User: A tryptophan sits in a loop, between an arginine and a proline, at this site on an mRNA interferase from the Terrabacteria group. How does the starting nanobody meet it?

Target: MTDDAPSLQRGAIVWVDLDPTAGREQRGTRPALVVSSTDYLSSVRDLAIVVPLTSVDRRWPHHVLVEGERTGLARSSFAMTEQPRTISTTRIARRTGTAGTDTMRHVDQWLRDFLGRGRERL

Nanobody: EVQLVESGGGVVQPGGSLRLSCAASGFTVSEFVMAWYRQAAGIERELIASISKSGFKSYVDSVKGRFTISRDNSENTMYLQMNSLRAEDTGLYYCARSGPRNPGQLYWGQGTLVTVSS

Computed backbone of the complex, before any changes:
Amino acid sequence: MTDDAPSLQRGAIVWVDLDPTAGREQRGTRPALVVSSTDYLSSVRDLAIVVPLTSVDRRWPHHVLVEGERTGLARSSFAMTEQPRTISTTRIARRTGTAGTDTMRHVDQWLRDFLGRGRERL
Amino acid sequence: EVQLVESGGGVVQPGGSLRLSCAASGFTVSEFVMAWYRQAAGIERELIASISKSGFKSYVDSVKGRFTISRDNSENTMYLQMNSLRAEDTGLYYCARSGPRNPGQLYWGQGTLVTVSS
């Protein structure tokens, strides 16, 4: 039996409580992909950097289809790599699975393009 | 003025090859995300290949191993090399560029028709 990775790892697919406003419980939780490195997660244990997932296929190059053997996702989901966010790990409600290495490589390339090389600025 | 002009479409036998070109003017191809989309009759345009600013190439599964996206900065042109063509590859092929402020906002060329005889 393969041991699940109970600690937060890069590539984990988690459900995150993005808005703790009272009375809006199911609307405030959505899936996200952990993109922070192992070093980040081990050094800054109360934070994670994630990208949100959507089930809507907008057919944009930077919305990366999340694939892997054990994603735990019921529907096709796309990582919105233009929207990285830092969250408190206390906002993670549950972990459902892990994205495959090809997915993470594609996500990393888009993050590099957005964060390090950027698009044209005014 | 931003312009994208596709060329190289035509009629080809199954198993054949075509090379599409997307000549760009008004911008430098290496400064934007560039992509190829395909539209079959009665179907929405689908993303088939992209190349990022850093040169990272991505393909949908149906064309992987058969199609190659590339760009030539000296000619300011993007290409799509299509090998082992199949009937389901028939359609209008569009090149696209990302928007300057919104990478989801795409600029389109006019399209070039590829017909793979059945």
């Amino acid at each position: 039996m393969t041991d699940d990775a109970p600690s937060l790892q890069r590539g984990a697919i988690v459900w995150v409580d993005l808005d703790p406003t009272a009375g809006r419980e199911q609307r405030g939780t959505r899936p996200a992909l952990v993109v922070s490195s192992t070093d980040y997660l081990s050094s800054v244990r109360d934070l994670a950097i994630v990208v949100p997932l959507t089930s809507v296929d907008r057919r944009w190059p930077h919305h990366v289809l999340v694939e892997g053997e054990r994603t735990g996702l019921a529907r096709s989901s796309f990582a919105m790599t233009e929207q990285p966010r830092t969250i408190s790990t206390t906002r993670i409600a549950r972990r459902t699975g892990t994205a495959g290495t090809d997915t993470m490589r594609h996500v990393d390339q888009w993050l590099r393009d957005f964060l390090g090389r950027g698009r044209e600025r005014l | 003025e931003v312009q994208l002009v596709e060329s190289g479409g035509g009629v080809v036998q199954p198993g054949g090859s075509l090379r599409l070109s997307c000549a760009a003017s008004g911008f430098t191809v290496s400064e934007f995300v560039m992509a190829w989309y395909r539209q079959a009759a009665g179907i929405e345009r689908e993303l088939i290949a992209s190349i990022s600013k850093s040169g990272f190439k991505s393909y949908v599964d149906s064309v992987k191993g058969r199609f190659t996206i590339s760009r030539d900065n000296s000619e300011n042109t993007m290409y799509l090399q299509m090998n082992s063509l199949r009937a389901e590859d028939t359609g209008l092929y569009y090149c696209a560029r990302s928007g300057p402020r919104n990478p989801g906002q795409l600029y389109w060329g006019q399209g070039t028709l590829v017909t793979v005889s059945s």

Advisor: The structures, and whether each change helps or hurts binding, are computed, with no measurement to confirm them. Numbering runs sequentially along each chain, not by an antibody scheme.

That tryptophan is target W60. The binder's framework meets its neighbours, with E44 forming a salt bridge to target R59 and L47 resting on target P61. CDR2 lies along a target helix carrying H106, Q109, W110 and D113.

User: Binder F32, in CDR1, has no steady contact with the target. What does F32Y do?

Advisor: Predicted binding is essentially unchanged, and the parent stays. The tyrosine also makes no lasting contact, so its hydroxyl seems to add nothing.

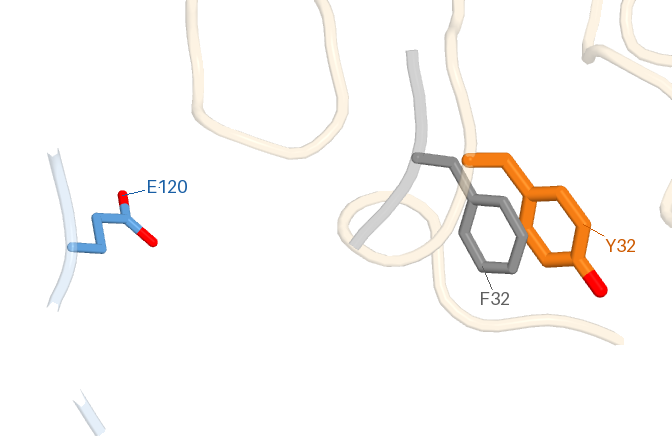
F32Y near target E120, with the old side chain gray, the new one orange and target residues blue. Throughout, dashed lines are the polar contacts of just the one model drawn; the text counts only contacts that most of the models share.

User: And G104T, at a CDR3 glycine with no regular target partner?

Advisor: This variant is a poorer predicted binder. It cannot be placed reliably on the target, so contacts offer no explanation.

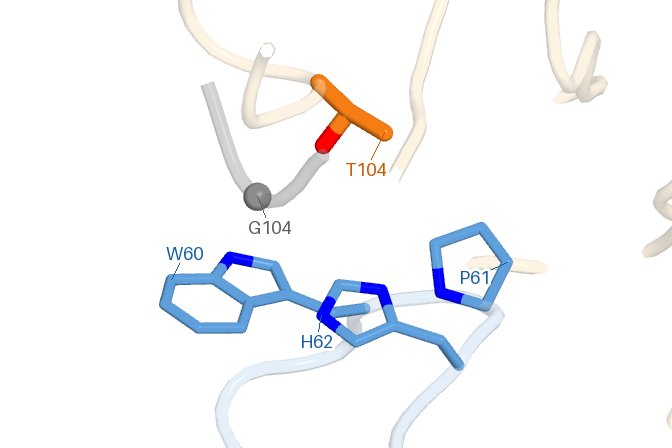
G104T laid onto the parent's pose, with target W60, P61 and H62.

User: R101 in CDR3 also lacks a steady contact. How does R101F fare?

Advisor: The replacement is predicted to be harmless, though it is not kept. The ring finds no partner either, suggesting that the positive charge here matters little.

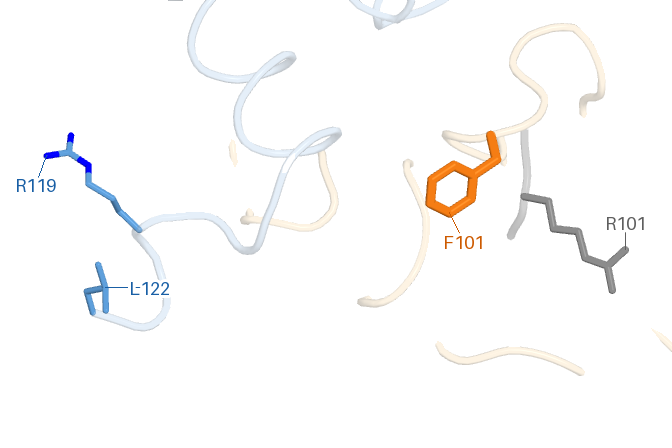
R101F with target R119 and L122.

User: What about A35M with S58Y? A35 in CDR1 grazes target P61, and S58 in CDR2 grazes target H106.

Advisor: Predicted binding is greatly reduced, and no dependable pose emerges. The larger side chains may crowd the interface, but neither can be blamed alone.

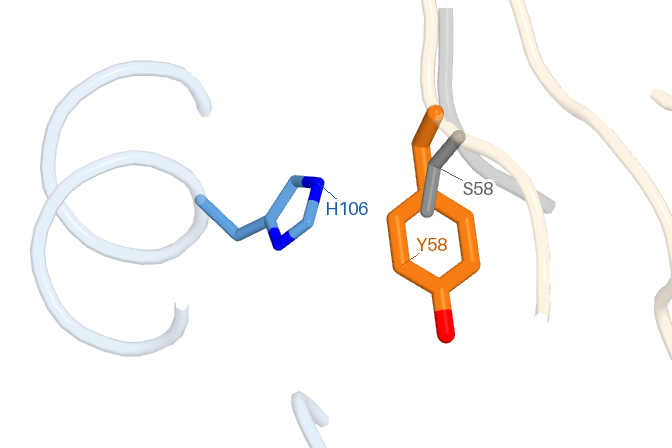
S58Y beside target H106.

User: Back at the binder's unengaged R101, what does R101P do?

Advisor: It is far inferior by the score, and its placement is uncertain. Since phenylalanine is tolerated here, the likely trouble is proline's restriction of the CDR3 backbone.

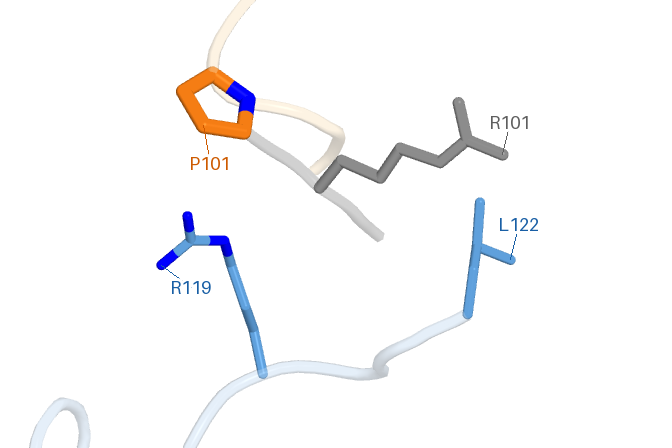
R101P laid onto the parent's pose, with target R119 and L122.

User: L106 in CDR3 makes no lasting contact. What happens with L106F?

Advisor: The modelled interface improves, and this variant becomes the parent. F106 rests against target P61, probably because a flat aromatic face suits a proline ring.

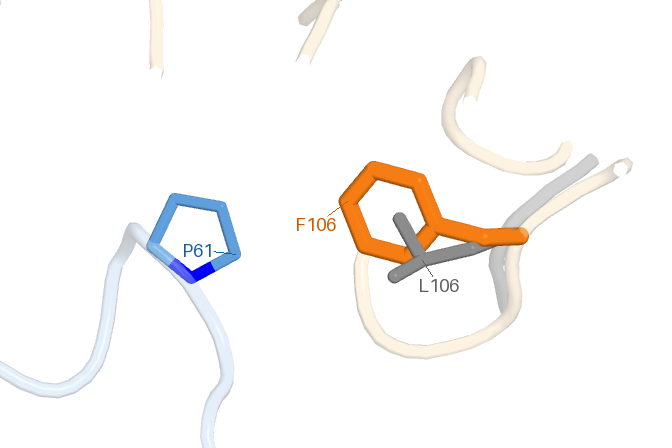
L106F beside target P61.

User: K53 in CDR2 has a backbone hydrogen bond to target D113. What about K53N?

Advisor: That gives a much poorer predicted binder, with no trustworthy pose. A backbone bond need not depend on the side chain, so the loss may reflect removing a positive charge near the target's aspartate.

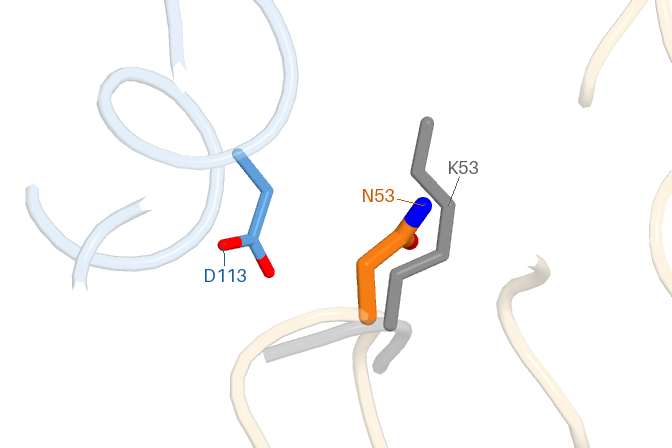
K53N beside target D113.

User: Its neighbour S52 lies against target W110 and hydrogen-bonds to target D113. How does S52D do?

Advisor: It is predicted to be very harmful. The binder has no settled position, plausibly because the new carboxylate repels target D113 and needs more room than serine.

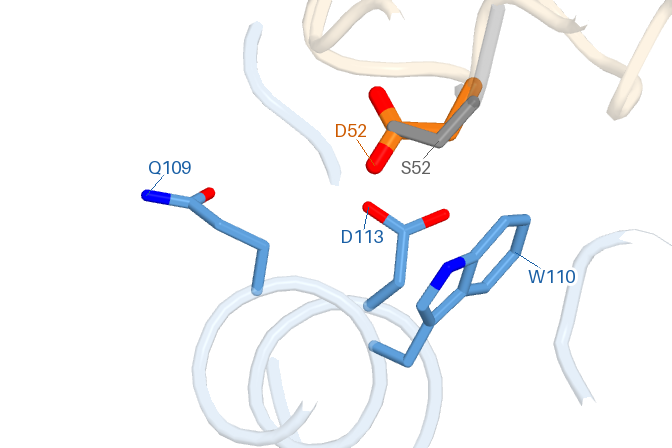
S52D laid onto the parent's pose, with target Q109, W110 and D113.

User: In this parent, the backbone of binder G104 hydrogen-bonds to target W60. What does G104Y do?

Advisor: Predicted binding is reduced. Y104 leans on target W60 but lacks the backbone bond, while binder F106 gains contact with W60 and binder Y37 with target R59. The added packing apparently fails to repay the cost of replacing glycine.

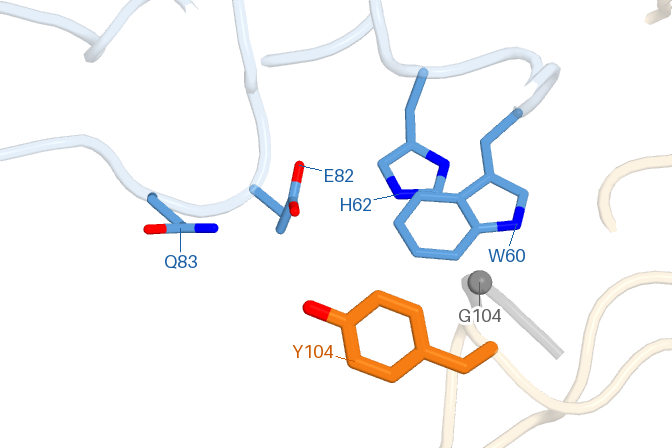
G104Y with target W60, H62, E82 and Q83.

User: And G104H, at the same glycine bonded to target W60?

Advisor: It is about level by the score, so glycine stays. H104 loses the backbone bond but touches target W60 and E82 and hydrogen-bonds to E82, while binder F106 again reaches W60. That new bond may offset a cost that threonine and tyrosine leave unpaid.

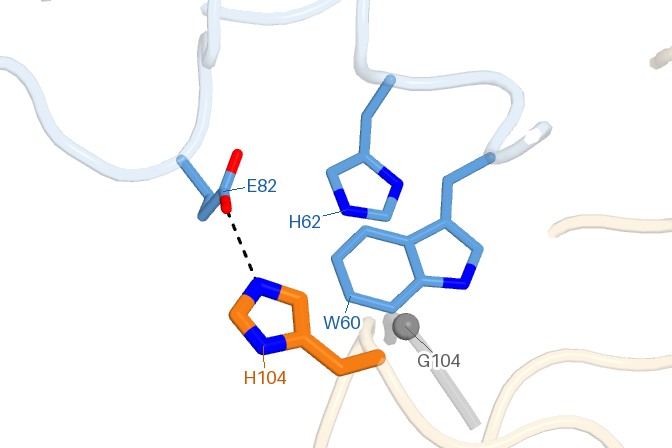
G104H with target W60, H62 and E82.

User: P100 in CDR3 has no consistent partner. What follows from P100V?

Advisor: The variant is a better predicted binder and becomes the parent. V100 makes a backbone hydrogen bond to target H62 and nestles against target E82 and F114. Valine has the backbone NH that proline lacks, which may enable the bond.

The pose also shifts. Binder S98 now meets target P61, binder F106 moves from P61 to target W60, and binder G104 loses its bond to W60.

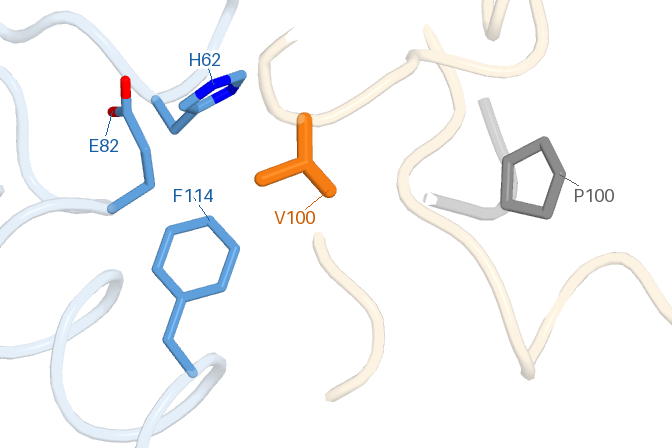
P100V, with the old binder laid onto the new pose, near target H62, E82 and F114.

User: Binder S52 still touches target W110 and bonds to target D113. What about S52Y?

Advisor: The modelled interface deteriorates sharply, leaving no reliable pose. Together with the aspartate result, this suggests a tight space suited to a small hydrogen-bond donor.

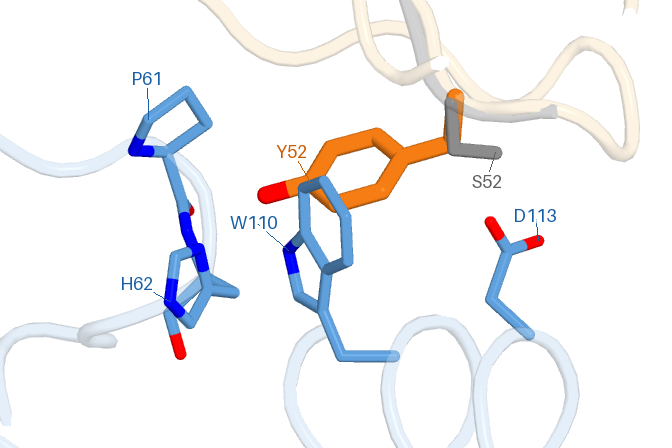
S52Y laid onto the parent's pose, with target P61, H62, W110 and D113.

User: How do S54N and V100I do together? S54 in CDR2 bonds to target D113 through backbone and side chain, and V100 contacts target H62, E82 and F114.

Advisor: The pair is superior by the score, and both are carried forward. N54 keeps those bonds, lies against target D113 and R117, and hydrogen-bonds to the backbone of target G116. I100 keeps valine's partners.

Nearby, binder K53 gains a salt bridge to target D113, binder S52 presses against that aspartate, and the backbone of binder S30 bonds to target R117. The new contacts cluster around CDR2, but neither replacement is tested alone, so the credit cannot be divided.

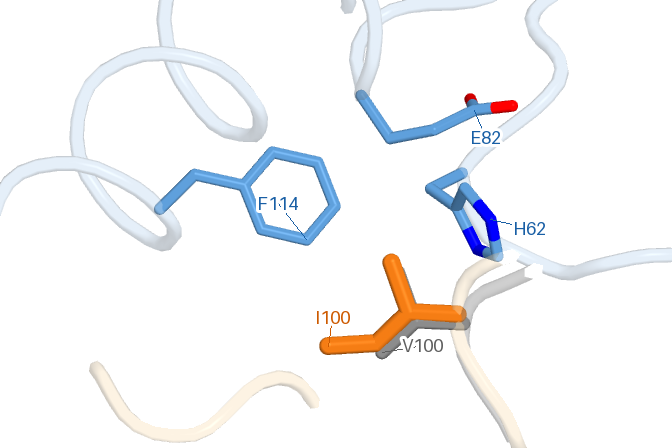
V100I with target H62, E82 and F114.

User: What about K53Q with N54L? Binder K53 engages target D113 and R117, and binder N54 engages both plus target G116.

Advisor: Together they are predicted to be harmful. Both keep backbone bonds to target D113, and L54 touches target R112, D113 and R117. However, the salt bridge and their side-chain hydrogen bonds disappear, as do the bonds from binder positions 30 and 53 to R117. Nonpolar packing seems a poor substitute for this polar network.

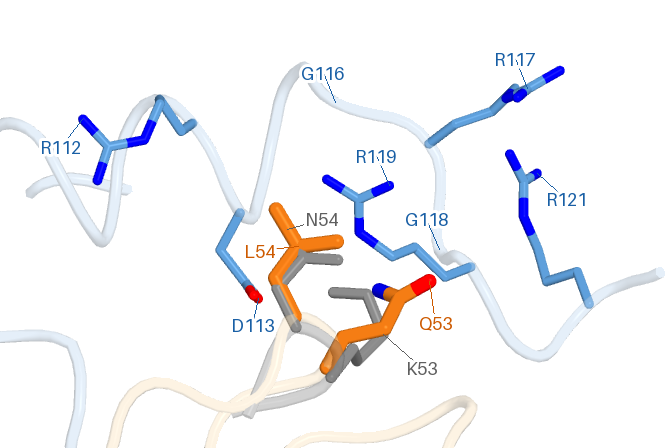
K53Q and N54L with target residues including R112, D113, G116 and R117.

User: And N54P alone, replacing the asparagine that bonds to target D113 and G116?

Advisor: Predicted binding is reduced steeply, and the binder cannot be positioned with confidence. Proline donates no hydrogen bond from backbone or side chain, and it may also distort the CDR2 turn.

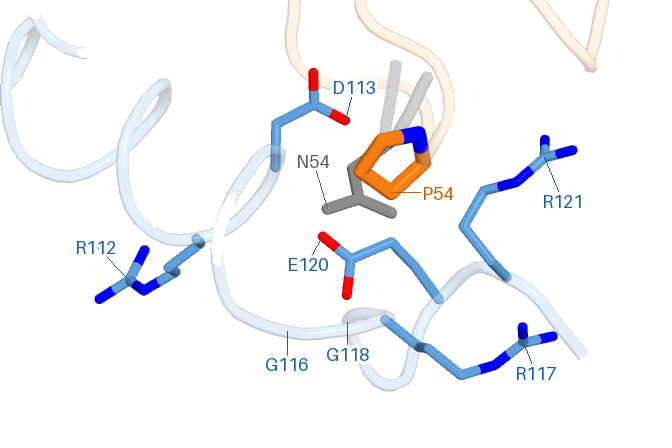
N54P with target residues including D113, G116 and R117.

User: What does K53E with R101V do? Binder K53 has its salt bridge to target D113, while binder R101 now brushes target W60 and Q83.

Advisor: This is a poorer predicted binder than the parent. E53 puts a negative charge beside target D113, binder S30 loses its bond to target R117, and V101 only skims target W60 and E82. Repulsion is a likely cause, though the two replacements are not separated.

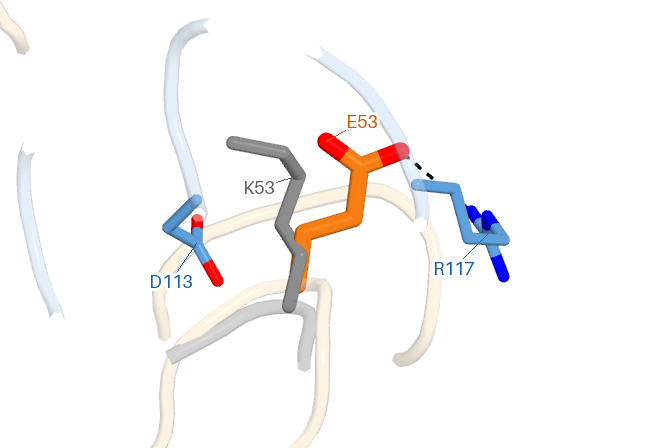
K53E with target D113 and R117.

User: Binder V33 in CDR1 rests on target P61 and W110, and S98 in CDR3 rests on that same proline. What about V33T with S98D?

Advisor: The modelled interface deteriorates greatly. T33 keeps both partners and D98 hydrogen-bonds to target H62, but binder K53 loses its salt bridge. Burying a hydroxyl and a charge near nonpolar rings may be costly, though the share of each is unknown.

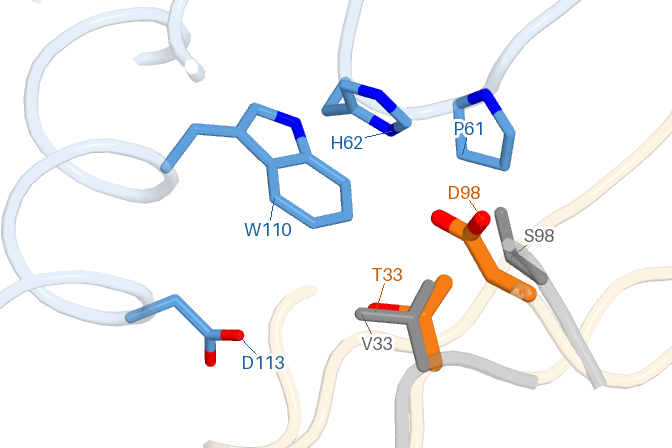
V33T and S98D with target P61, H62, W110 and D113.

User: How does K53H with N102W fare? Binder K53 engages target D113 and R117, and N102 in CDR3 lightly touches target W60.

Advisor: By the score, it is far inferior. No convincing pose is found. Histidine is shorter than lysine and mostly neutral, so it may forfeit the salt bridge, but the bulky tryptophan could also contribute.

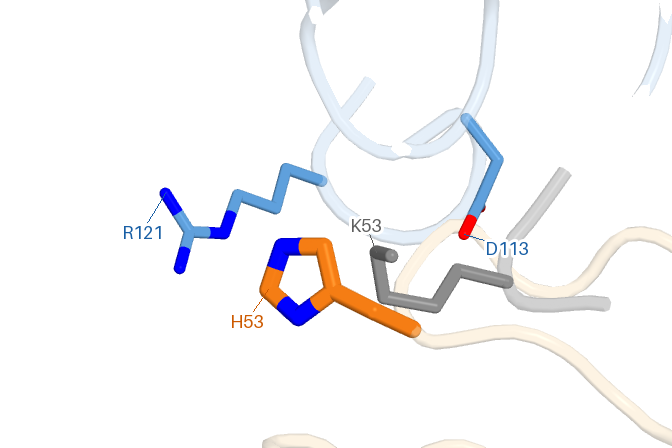
K53H with target D113 and R121.

User: Which design comes out best overall?

Advisor: The variant carrying S54N, P100I and L106F, which is a far better predicted binder than the start.

Its sequence: EVQLVESGGGVVQPGGSLRLSCAASGFTVSEFVMAWYRQAAGIERELIASISKNGFKSYVDSVKGRFTISRDNSENTMYLQMNSLRAEDTGLYYCARSGIRNPGQFYWGQGTLVTVSS

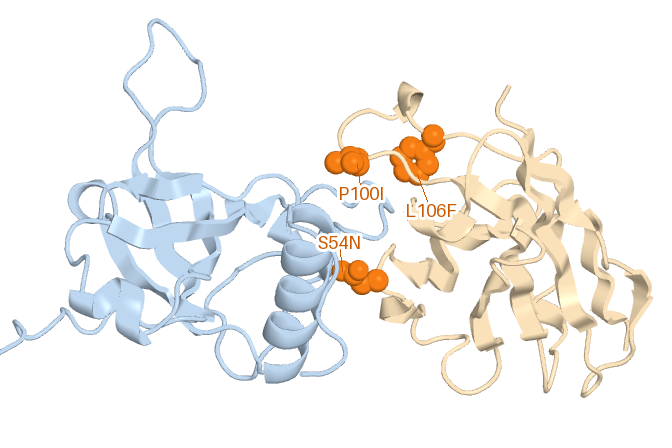
The whole final complex, with the target pale blue, the binder pale orange and side chains that differ from the start as orange spheres.

User: What does this target want from a binder?

Advisor: The predictions favor a polar CDR2 around target D113: a small serine at binder position 52, a positive lysine at 53, and a hydrogen-bonding residue such as asparagine at 54.

Around the target's loop, they favor mostly nonpolar packing. Binder V33, L47, S50 and S98 cover target P61, and an aromatic ring at binder 106 meets target W60, while framework Y37 and E44 hold target R59. Binder position 100 suits a branched hydrophobic residue that reaches target E82 and F114 and offers its backbone to target H62.

They disfavor negative charge near target D113, bulk at binder 52, proline at 54, 100 or 101, and added polarity at 33 and 98 together. No replacement tried at binder 104 beats glycine, and aromatic replacements at 32 and 101, which find no partner, leave predicted binding about where it is.